Engineer: The target is a bacterial nucleoside 2-deoxyribosyltransferase: MKLYLGGPMFDLPNVRYNLALAAKIRALGYDVYCPNENASINDKSRTDITGERIYQADIDELMTANIFLCQLSEDSGTAWEAGYMDCLARHVDPARYLGVIGLATDIRLSTLPDPAKADVDNQSWALNAFVVGGIKTSLGLYTSEEALLDRLAGLLRGAGHPY

The starting design is a 76-residue minibinder: SKYLKVYQKHKKMLEANLRDYKDHLEYLKEELRENPELAEEITEAIIETREAIRQFEKNIRKASKEVEKYEKEEAQ

Modelled complex:
């Protein structure tokens, strides 16, 4: 089973976090695409890297994955990828594409919610409520690595091993 | 109470995040020891991770006060 590790980590520092998270997910038995590891789109010496090439490279990798991990952020590119996978999973090939799973570890989640207002969870989040609703109704939105890894382990057991 | 359940859930989420950040801090310390040539990058990551831990601890204290408040009100 292949997972696309999406999104930048604004609230946990640097590329070392994404590599560590990818290693934990691989330890469960996943094949992980981590964009930080892709030399073909990160080589700054190339002069032929356009938005069209980046888009196609990212979509090609996304279409080879079964799951998109959406790390909660304001990044429009991450939200686009989440929506793309959501459509693949709901309407194109549900047997191949499982959906979008979310991880929210943003420090802004630490603020106290107001129980008198609607949508208590989203009061602390930086992400658009529509995107949150999509993730919650896909594979779920998790607020710790422990909960995320438990869910991912469960998805492997549920899918069996056609590989 | 609805309010108690909300603050209990929020506190549990913060505690889980704090564990994740503390685990990541220990990972970064090991990376610093194993990769001294990357010391500047890894030290900056450590500083930012410690700042996040401090903020989660502060907000856990705030959430704990709300839980305590509503536990007392339900005990009356």
């Amino acid at each position: 089973m292949k997972l696309y590790l999406g999104g930048p980590m604004f609230d946990l520092p640097n590329v070392r976090y994404n590599l560590a998270l990818a290693a934990k997910i691989r330890a469960l038995g996943y094949d992980v695409y981590c964009p930080n590891e892709n030399a073909s789109i990160n080589d700054k010496s190339r002069t032929d890297i356009t938005g069209e090439r980046i888009y196609q490279a990212d979509i090609d990798e996304l279409m080879t994955a079964n799951i998109f991990l959406c790390q909660l952020s304001e990044d429009s590119g991450t939200a686009w990828e989440a929506g793309y996978m959501d459509c693949l999973a709901r309407h194109v090939d549900p047997a191949r594409y499982l959906g979008v799973i979310g991880l929210a570890t943003d420090i802004r989640l630490s603020t106290l919610p107001d129980p008198a207002k609607a949508d208590v969870d989203n009061q602390s989040w930086a992400l658009n409520a529509f995107v949150v609703g999509g993730i919650k109704t896909s594979l779920g939105l998790y607020t710790s690595e422990e909960a995320l890894l438990d869910r991912l382990a469960g998805l492997l057991r549920g899918a069996g091993h056609p590989y | 109470s609805k309010y108690l359940k909300v603050y209990q859930k929020h506190k549990k989420m913060l505690e889980a995040n704090l564990r994740d950040y503390k685990d990541h801090l220990e990972y970064l310390k090991e990376e610093l020891r194993e990769n001294p040539e990357l010391a500047e990058e890894i030290t900056e990551a450590i500083i930012e991770t410690r700042e996040a831990i401090r903020q989660f601890e502060k907000n856990i204290r705030k959430a704990s006060k709300e839980v305590e408040k509503y536990e007392k009100e339900e005990a009356q």

How does it sit?

Analyst: Two binder helices lie against the target. The first runs from the target's loop around Leu112 and Pro115, past Thr143 and the acidic Glu145 and Glu146, to the helix carrying Arg16 and Ala20. The second meets the target's Pro13, Ile107, Ser110 and Leu112. All structures and outcomes here are computed, with none tested by experiment.

Engineer: What happens with the binder's Tyr7 to Glu? The tyrosine rests against the target's Leu112 and Pro115.

Analyst: Predicted affinity falls, and the variant has no reliable pose. A charged carboxylate is probably a poor substitute for a ring covering that nonpolar loop surface.

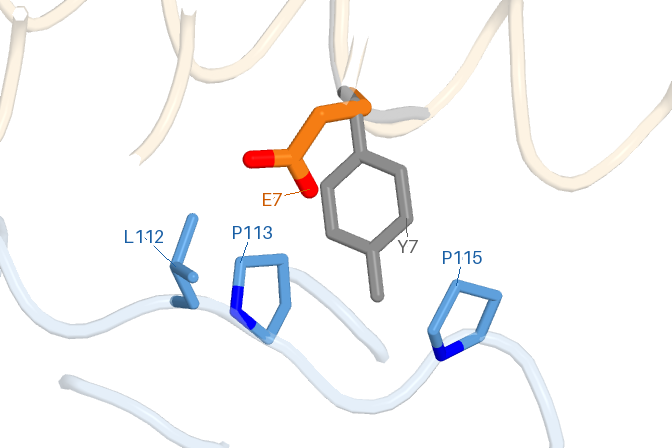
Tyr7 to Glu, overlaid on the earlier design's pose near the target's Leu112, Pro113 and Pro115, with the old side chain gray, the new one orange and target residues blue. Each close-up shows one of several predicted models, with close polar atoms joined by dashes; the text follows the consensus of the predictions, so the two can differ.

Engineer: And Tyr3 to Phe, where the ring lies on the target's Pro115?

Analyst: Predicted binding is essentially unchanged. Phenylalanine keeps that contact and also reaches the target's Ala116, so the hydroxyl seems dispensable.

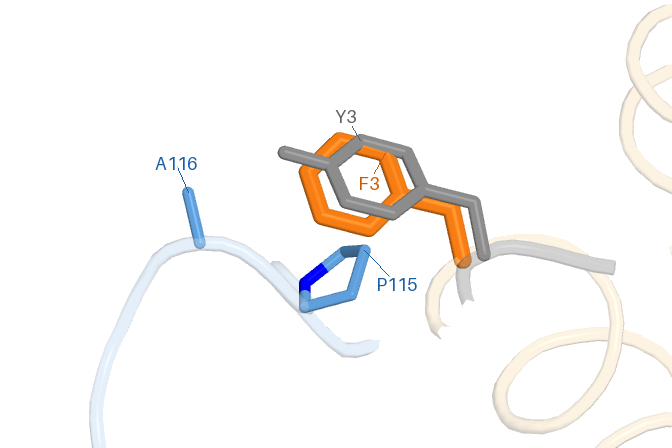
Tyr3 to Phe beside the target's Pro115 and Ala116.

Engineer: What about Tyr27 to Trp with Glu31 to Asp? Tyr27 touches the target's Ala20, and Glu31 forms a salt bridge with its Arg16.

Analyst: That is a large predicted gain, and the variant becomes the reference, the design that later mutations build on. Trp27 spans the target's Leu19 and Ala20, Asp31 keeps the bridge, and the binder's Glu66 now meets the target's Leu112. The broader ring plausibly buries more nonpolar surface, but this pair alone cannot apportion the credit.

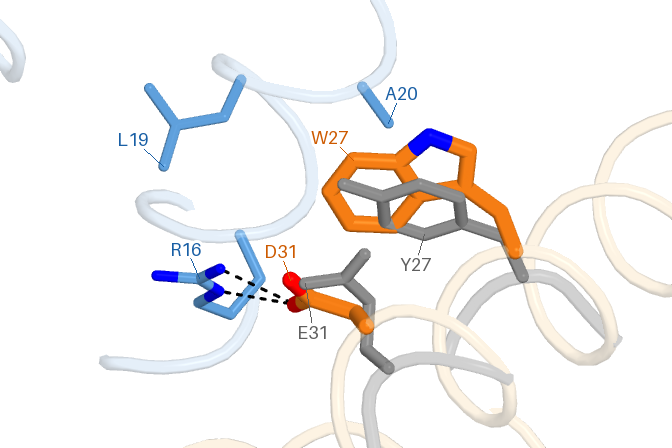
Tyr27 to Trp and Glu31 to Asp with the target's Arg16, Leu19 and Ala20.

Engineer: Then take Asp31 to Glu alone, reversing the change at the bridge to the target's Arg16.

Analyst: It ranks worse. Glutamate still forms the bridge, so the contacts don't explain the difference. The shorter aspartate may hold its charge in place with less flexibility to give up.

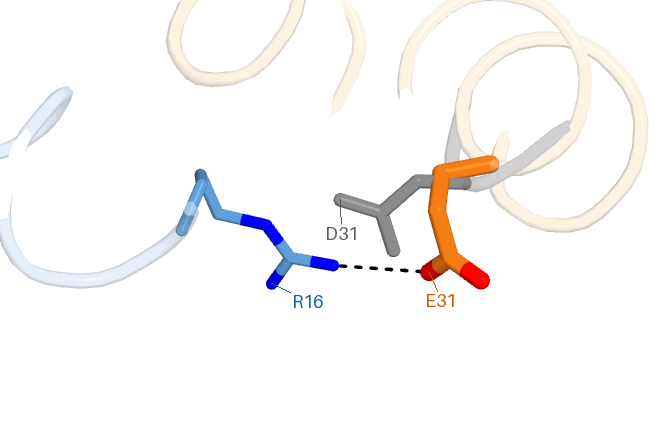
Asp31 to Glu next to the target's Arg16.

Engineer: How about Arg19 to Gln with Gln55 to Arg? The binder's Arg19 pairs with the target's Glu146, and Gln55 leans on the target's Ile107.

Analyst: Together they are predicted to weaken binding. Gln19 finds no lasting partner, while Arg55 stays on Ile107. The target's Ser110 also loses its contact with the binder's Phe56 and its backbone hydrogen bond with Asn59. The missing salt bridge is a plausible cause, though either mutation could contribute.

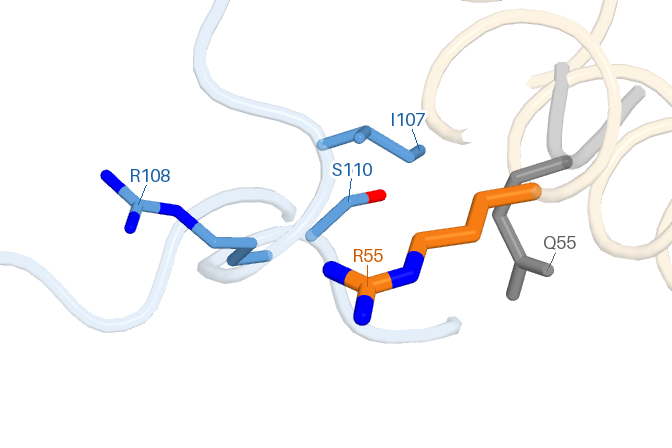
Gln55 to Arg near the target's Ile107, Arg108 and Ser110.

Engineer: Consider Trp27 to Phe with Gln55 to Leu. Trp27 covers the target's Leu19 and Ala20, and Gln55 touches its Ile107.

Analyst: Predicted binding is reduced. Leu55 still meets Ile107, but Phe27 reaches only Ala20. Uncovering Leu19 may be the cost, although the two mutations aren't separated here.

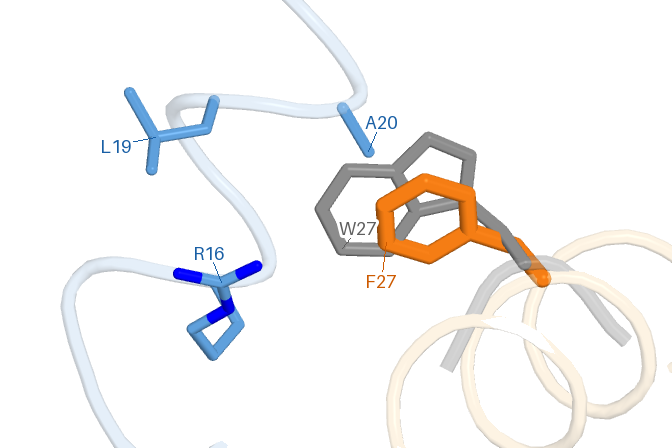
Trp27 to Phe with the target's Arg16, Leu19 and Ala20.

Engineer: What does Phe56 to Tyr do? That ring sits against the target's Ile107 and Ser110.

Analyst: Predicted affinity rises, and Tyr56 joins the reference. Its partners are the same, so the contacts offer no clear reason. A hydroxyl might suit this partly polar surface, but no new hydrogen bond is evident.

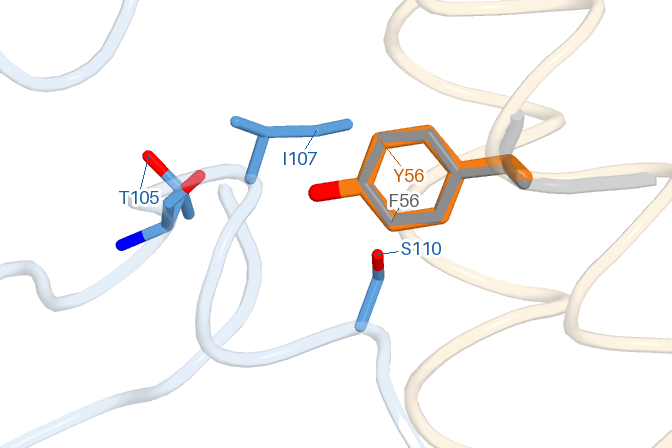
Phe56 to Tyr near the target's Thr105, Ile107 and Ser110.

Engineer: And His10 to Met? The histidine hydrogen-bonds to the backbone of the target's Ser110 and Thr111 and nestles against Ser110 and Pro113.

Analyst: The predicted loss is large. Methionine touches the target's Leu112 and Pro113, but the hydrogen bonds are gone. The binder's Tyr7 loses Pro113, its Lys62 and Glu66 lose Leu112, and its Glu48 comes near the target's like-charged Asp11. Histidine likely anchors this loop by satisfying backbone polar groups, which a nonpolar side chain cannot do.

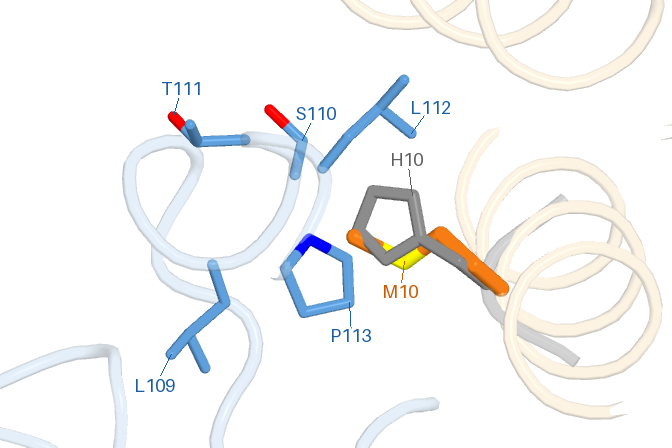
His10 to Met beside the target's loop region from Leu109 to Pro113.

Engineer: What about Trp27 to Leu on its own, over the target's Leu19 and Ala20?

Analyst: This variant ranks worse. Leucine only grazes Ala20, and the binder's Glu66 slips off the target's Leu112. Being hydrophobic is apparently not enough, and the position seems to need tryptophan's reach.

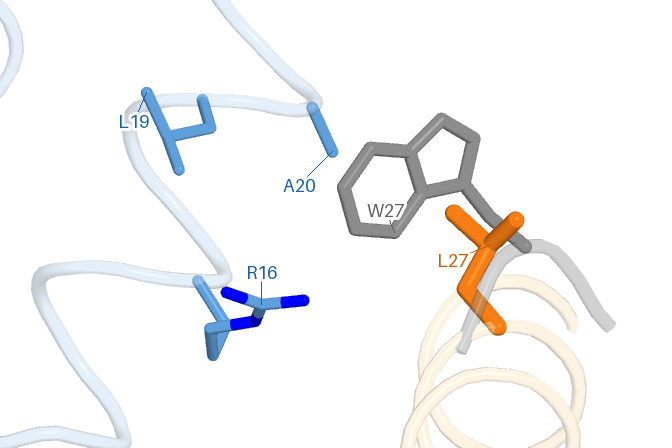
Trp27 to Leu with the target's Arg16, Leu19 and Ala20.

Engineer: Take Asp20 to Ile. The aspartate lies against the target's Glu145 and hydrogen-bonds to the backbone of Glu145 and Glu146, close to their negative charges.

Analyst: Predicted affinity falls sharply, and no dependable pose emerges. Isoleucine removes the charge conflict, but its branched, nonpolar bulk probably crowds a polar backbone to which it can offer no hydrogen bond.

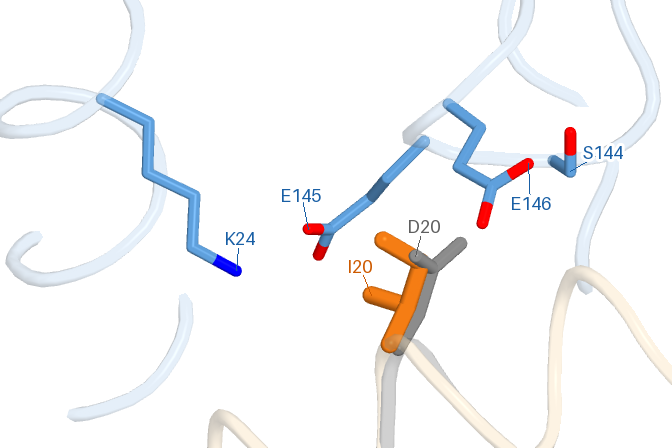
Asp20 to Ile, overlaid on the earlier design's pose near the target's Lys24, Ser144, Glu145 and Glu146.

Engineer: How does Lys62 to Pro fare? The lysine rests on the target's Leu112.

Analyst: It ranks about the same, and the reference stays. Proline only brushes Leu112, suggesting that this contact contributes little. Proline usually disrupts helices, so I would treat that tolerance cautiously.

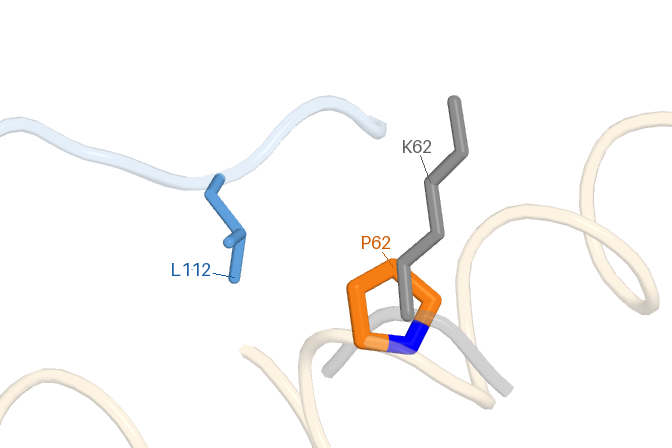
Lys62 to Pro beside the target's Leu112.

Engineer: And Tyr21 to Glu with Asp31 to Glu? Tyr21 now just skims the target's Thr105, while Asp31 bridges to its Arg16.

Analyst: There is no appreciable predicted change. Glu21 has no persistent contact, Glu31 keeps the bridge, and the binder's Glu41 also pairs with Arg16. That addition might offset the predicted cost of Glu31 seen earlier, though this is uncertain.

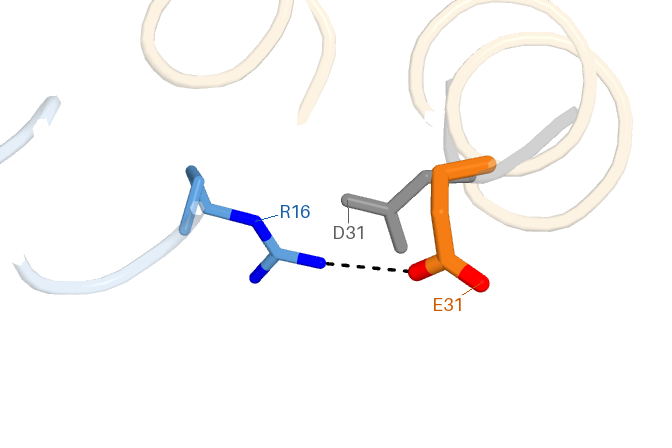
Asp31 to Glu facing the target's Arg16.

Engineer: Suppose Trp27 to Phe accompanies Asp31 to Glu, at the contacts with the target's Leu19, Ala20 and Arg16.

Analyst: Predicted binding is greatly reduced. The bridge survives, but Phe27 misses Leu19. This nearly restores the starting pair, and it supports the idea that tryptophan and aspartate both help along this target helix.

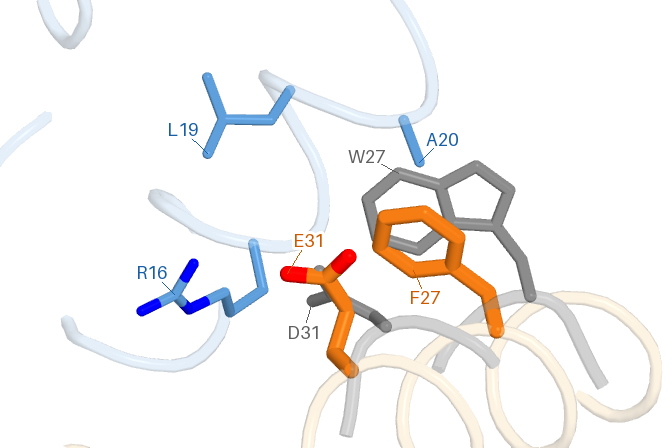
Trp27 to Phe and Asp31 to Glu with the target's Arg16, Leu19 and Ala20.

Engineer: What about Glu48 to Lys? In the reference, that glutamate has no consistent target partner.

Analyst: Predicted affinity holds level. Lysine reaches the target's Pro13 but forms no salt bridge, so charge seems to matter little at this position.

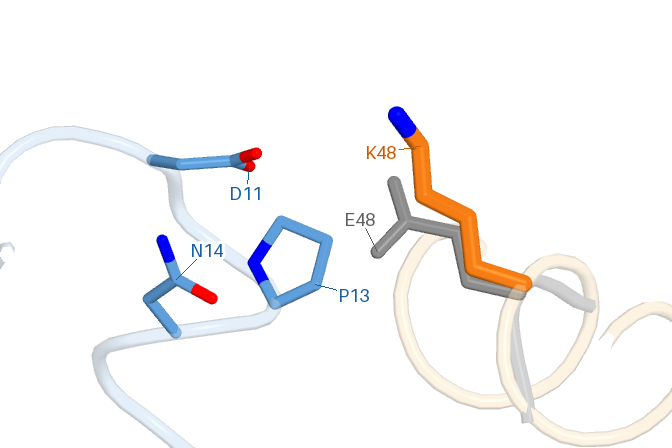
Glu48 to Lys near the target's Asp11, Pro13 and Asn14.

Engineer: Now Leu14 to Gln with Lys62 to Asp. They touch the target's Ser110 and Leu112, respectively.

Analyst: The pair gives a predicted loss. Gln14 hydrogen-bonds to the backbone of the target's Leu109, and Asp62 hardly reaches Leu112. The binder's Lys2 gains contact and a backbone hydrogen bond with the target's Pro115, and its Lys9 bridges to the target's Asp121. However, the binder's His10 loses its backbone hydrogen bonds and Tyr56 leaves Ser110. The new polar contacts may not repay that disturbance, and neither mutation can be singled out.

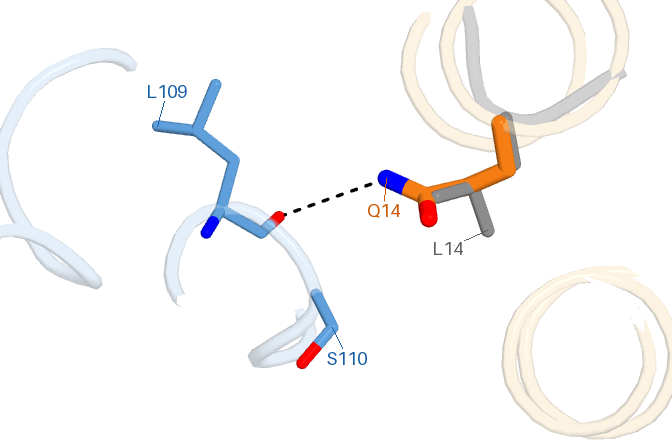
Leu14 to Gln beside the target's Leu109 and Ser110.

Engineer: And Ala52 to Val, where alanine is only marginally in contact with the target's Ile107?

Analyst: Predicted binding is much the same. Valine's contact is equally faint, so the added bulk seems to fill nothing useful. A bridge appears between the binder's Glu41 and the target's Arg16, without evident benefit.

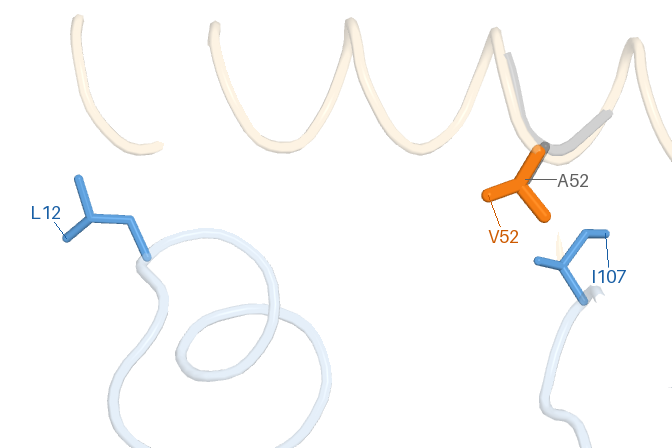
Ala52 to Val near the target's Leu12 and Ile107.

Engineer: What of Met13 to Leu with Ile42 to Asp? Met13 lies on the target's Thr143, and Ile42 grazes its Arg16.

Analyst: That variant ranks far worse. Leu13 keeps the Thr143 contact and Asp42 bridges to Arg16, while the binder's Glu48 approaches the target's like-charged Asp11. Replacing isoleucine with a charge could unsettle the binder's own helix packing, or leucine could fit less well than flexible methionine. The pair leaves that open.

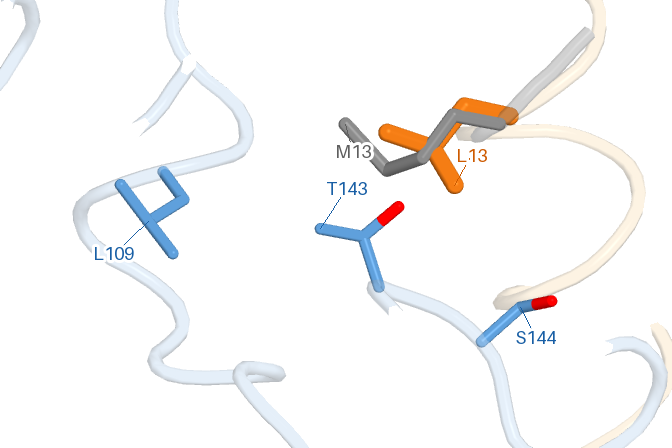
Met13 to Leu with the target's Leu109, Thr143 and Ser144.

Engineer: How about Leu14 to Gly alone, at the contact with the target's Ser110?

Analyst: It is predicted to weaken binding. Glycine makes no stable contact, and the binder's Tyr7 and Glu66 lose the target's Pro113 and Leu112, although its Glu44 gains the target's Pro13. Leucine probably supports the fit against this loop, and glycine also tends to loosen a helix.

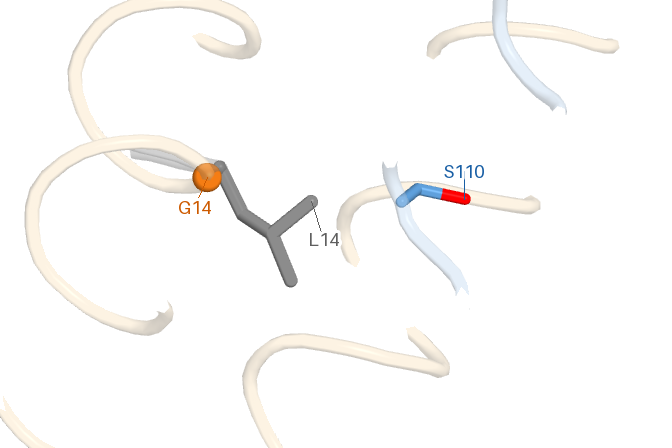
Leu14 to Gly beside the target's Ser110.

Engineer: And Asp20 to Ser, where aspartate bonds to the backbone of the target's acidic Glu145 and Glu146?

Analyst: Predicted binding is improved, making this the reference. Serine stays against Glu145 without the backbone hydrogen bonds or the nearby like charges. Relief from repulsion likely outweighs the lost bonds. Isoleucine was also uncharged, so small size or polarity appears to matter too.

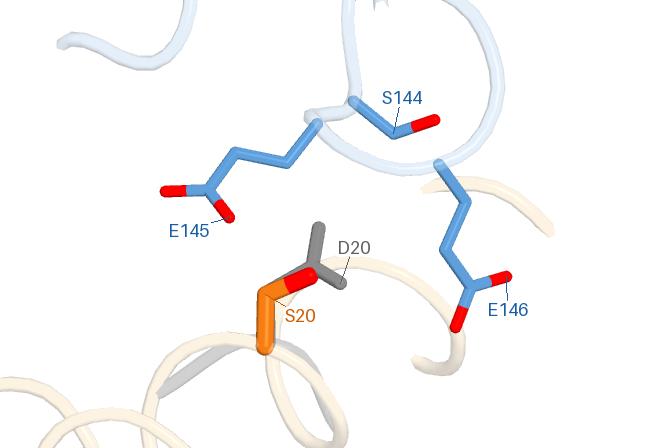
Asp20 to Ser near the target's Ser144, Glu145 and Glu146.

Engineer: Which design comes out best overall?

Analyst: The one carrying Tyr27 to Trp, Glu31 to Asp, Phe56 to Tyr and Asp20 to Ser. It ranks far better than the start and has a confidently predicted interface.

Its sequence is: SKYLKVYQKHKKMLEANLRSYKDHLEWLKEDLRENPELAEEITEAIIETREAIRQYEKNIRKASKEVEKYEKEEAQ

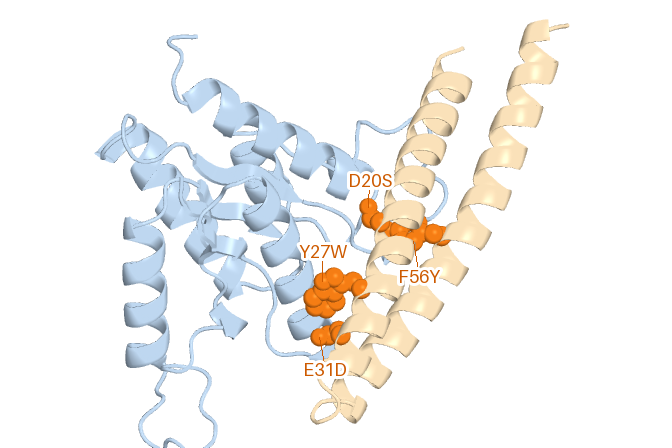
The whole final complex, with the target pale blue, the binder pale orange and side chains that differ from the start as orange spheres.

Engineer: So what does this target want from a binder?

Analyst: Along the target's loop from Ser110 to Pro115, the predictions favor the binder's His10 for backbone hydrogen bonds, with Tyr7's ring and Leu14's nonpolar bulk alongside. Over the target's Leu19 and Ala20 they favor the broad Trp27, with the short, acidic Asp31 paired to the target's Arg16. They prefer Tyr56 against the target's Ile107 and Ser110, and the small, neutral Ser20 beside its Glu145. The binder's Arg19 and Met13 look worth keeping, though they changed only in pairs.

Binder positions 3, 48, 52 and 62 appear tolerant of the single substitutions tried. The predictions argue against an acid at 7, losing the hydrogen bonds at 10, glycine at 14, nonpolar bulk or negative charge at 20, and a smaller side chain at 27. An extra salt bridge to the target's Arg16 does not by itself ensure a predicted gain.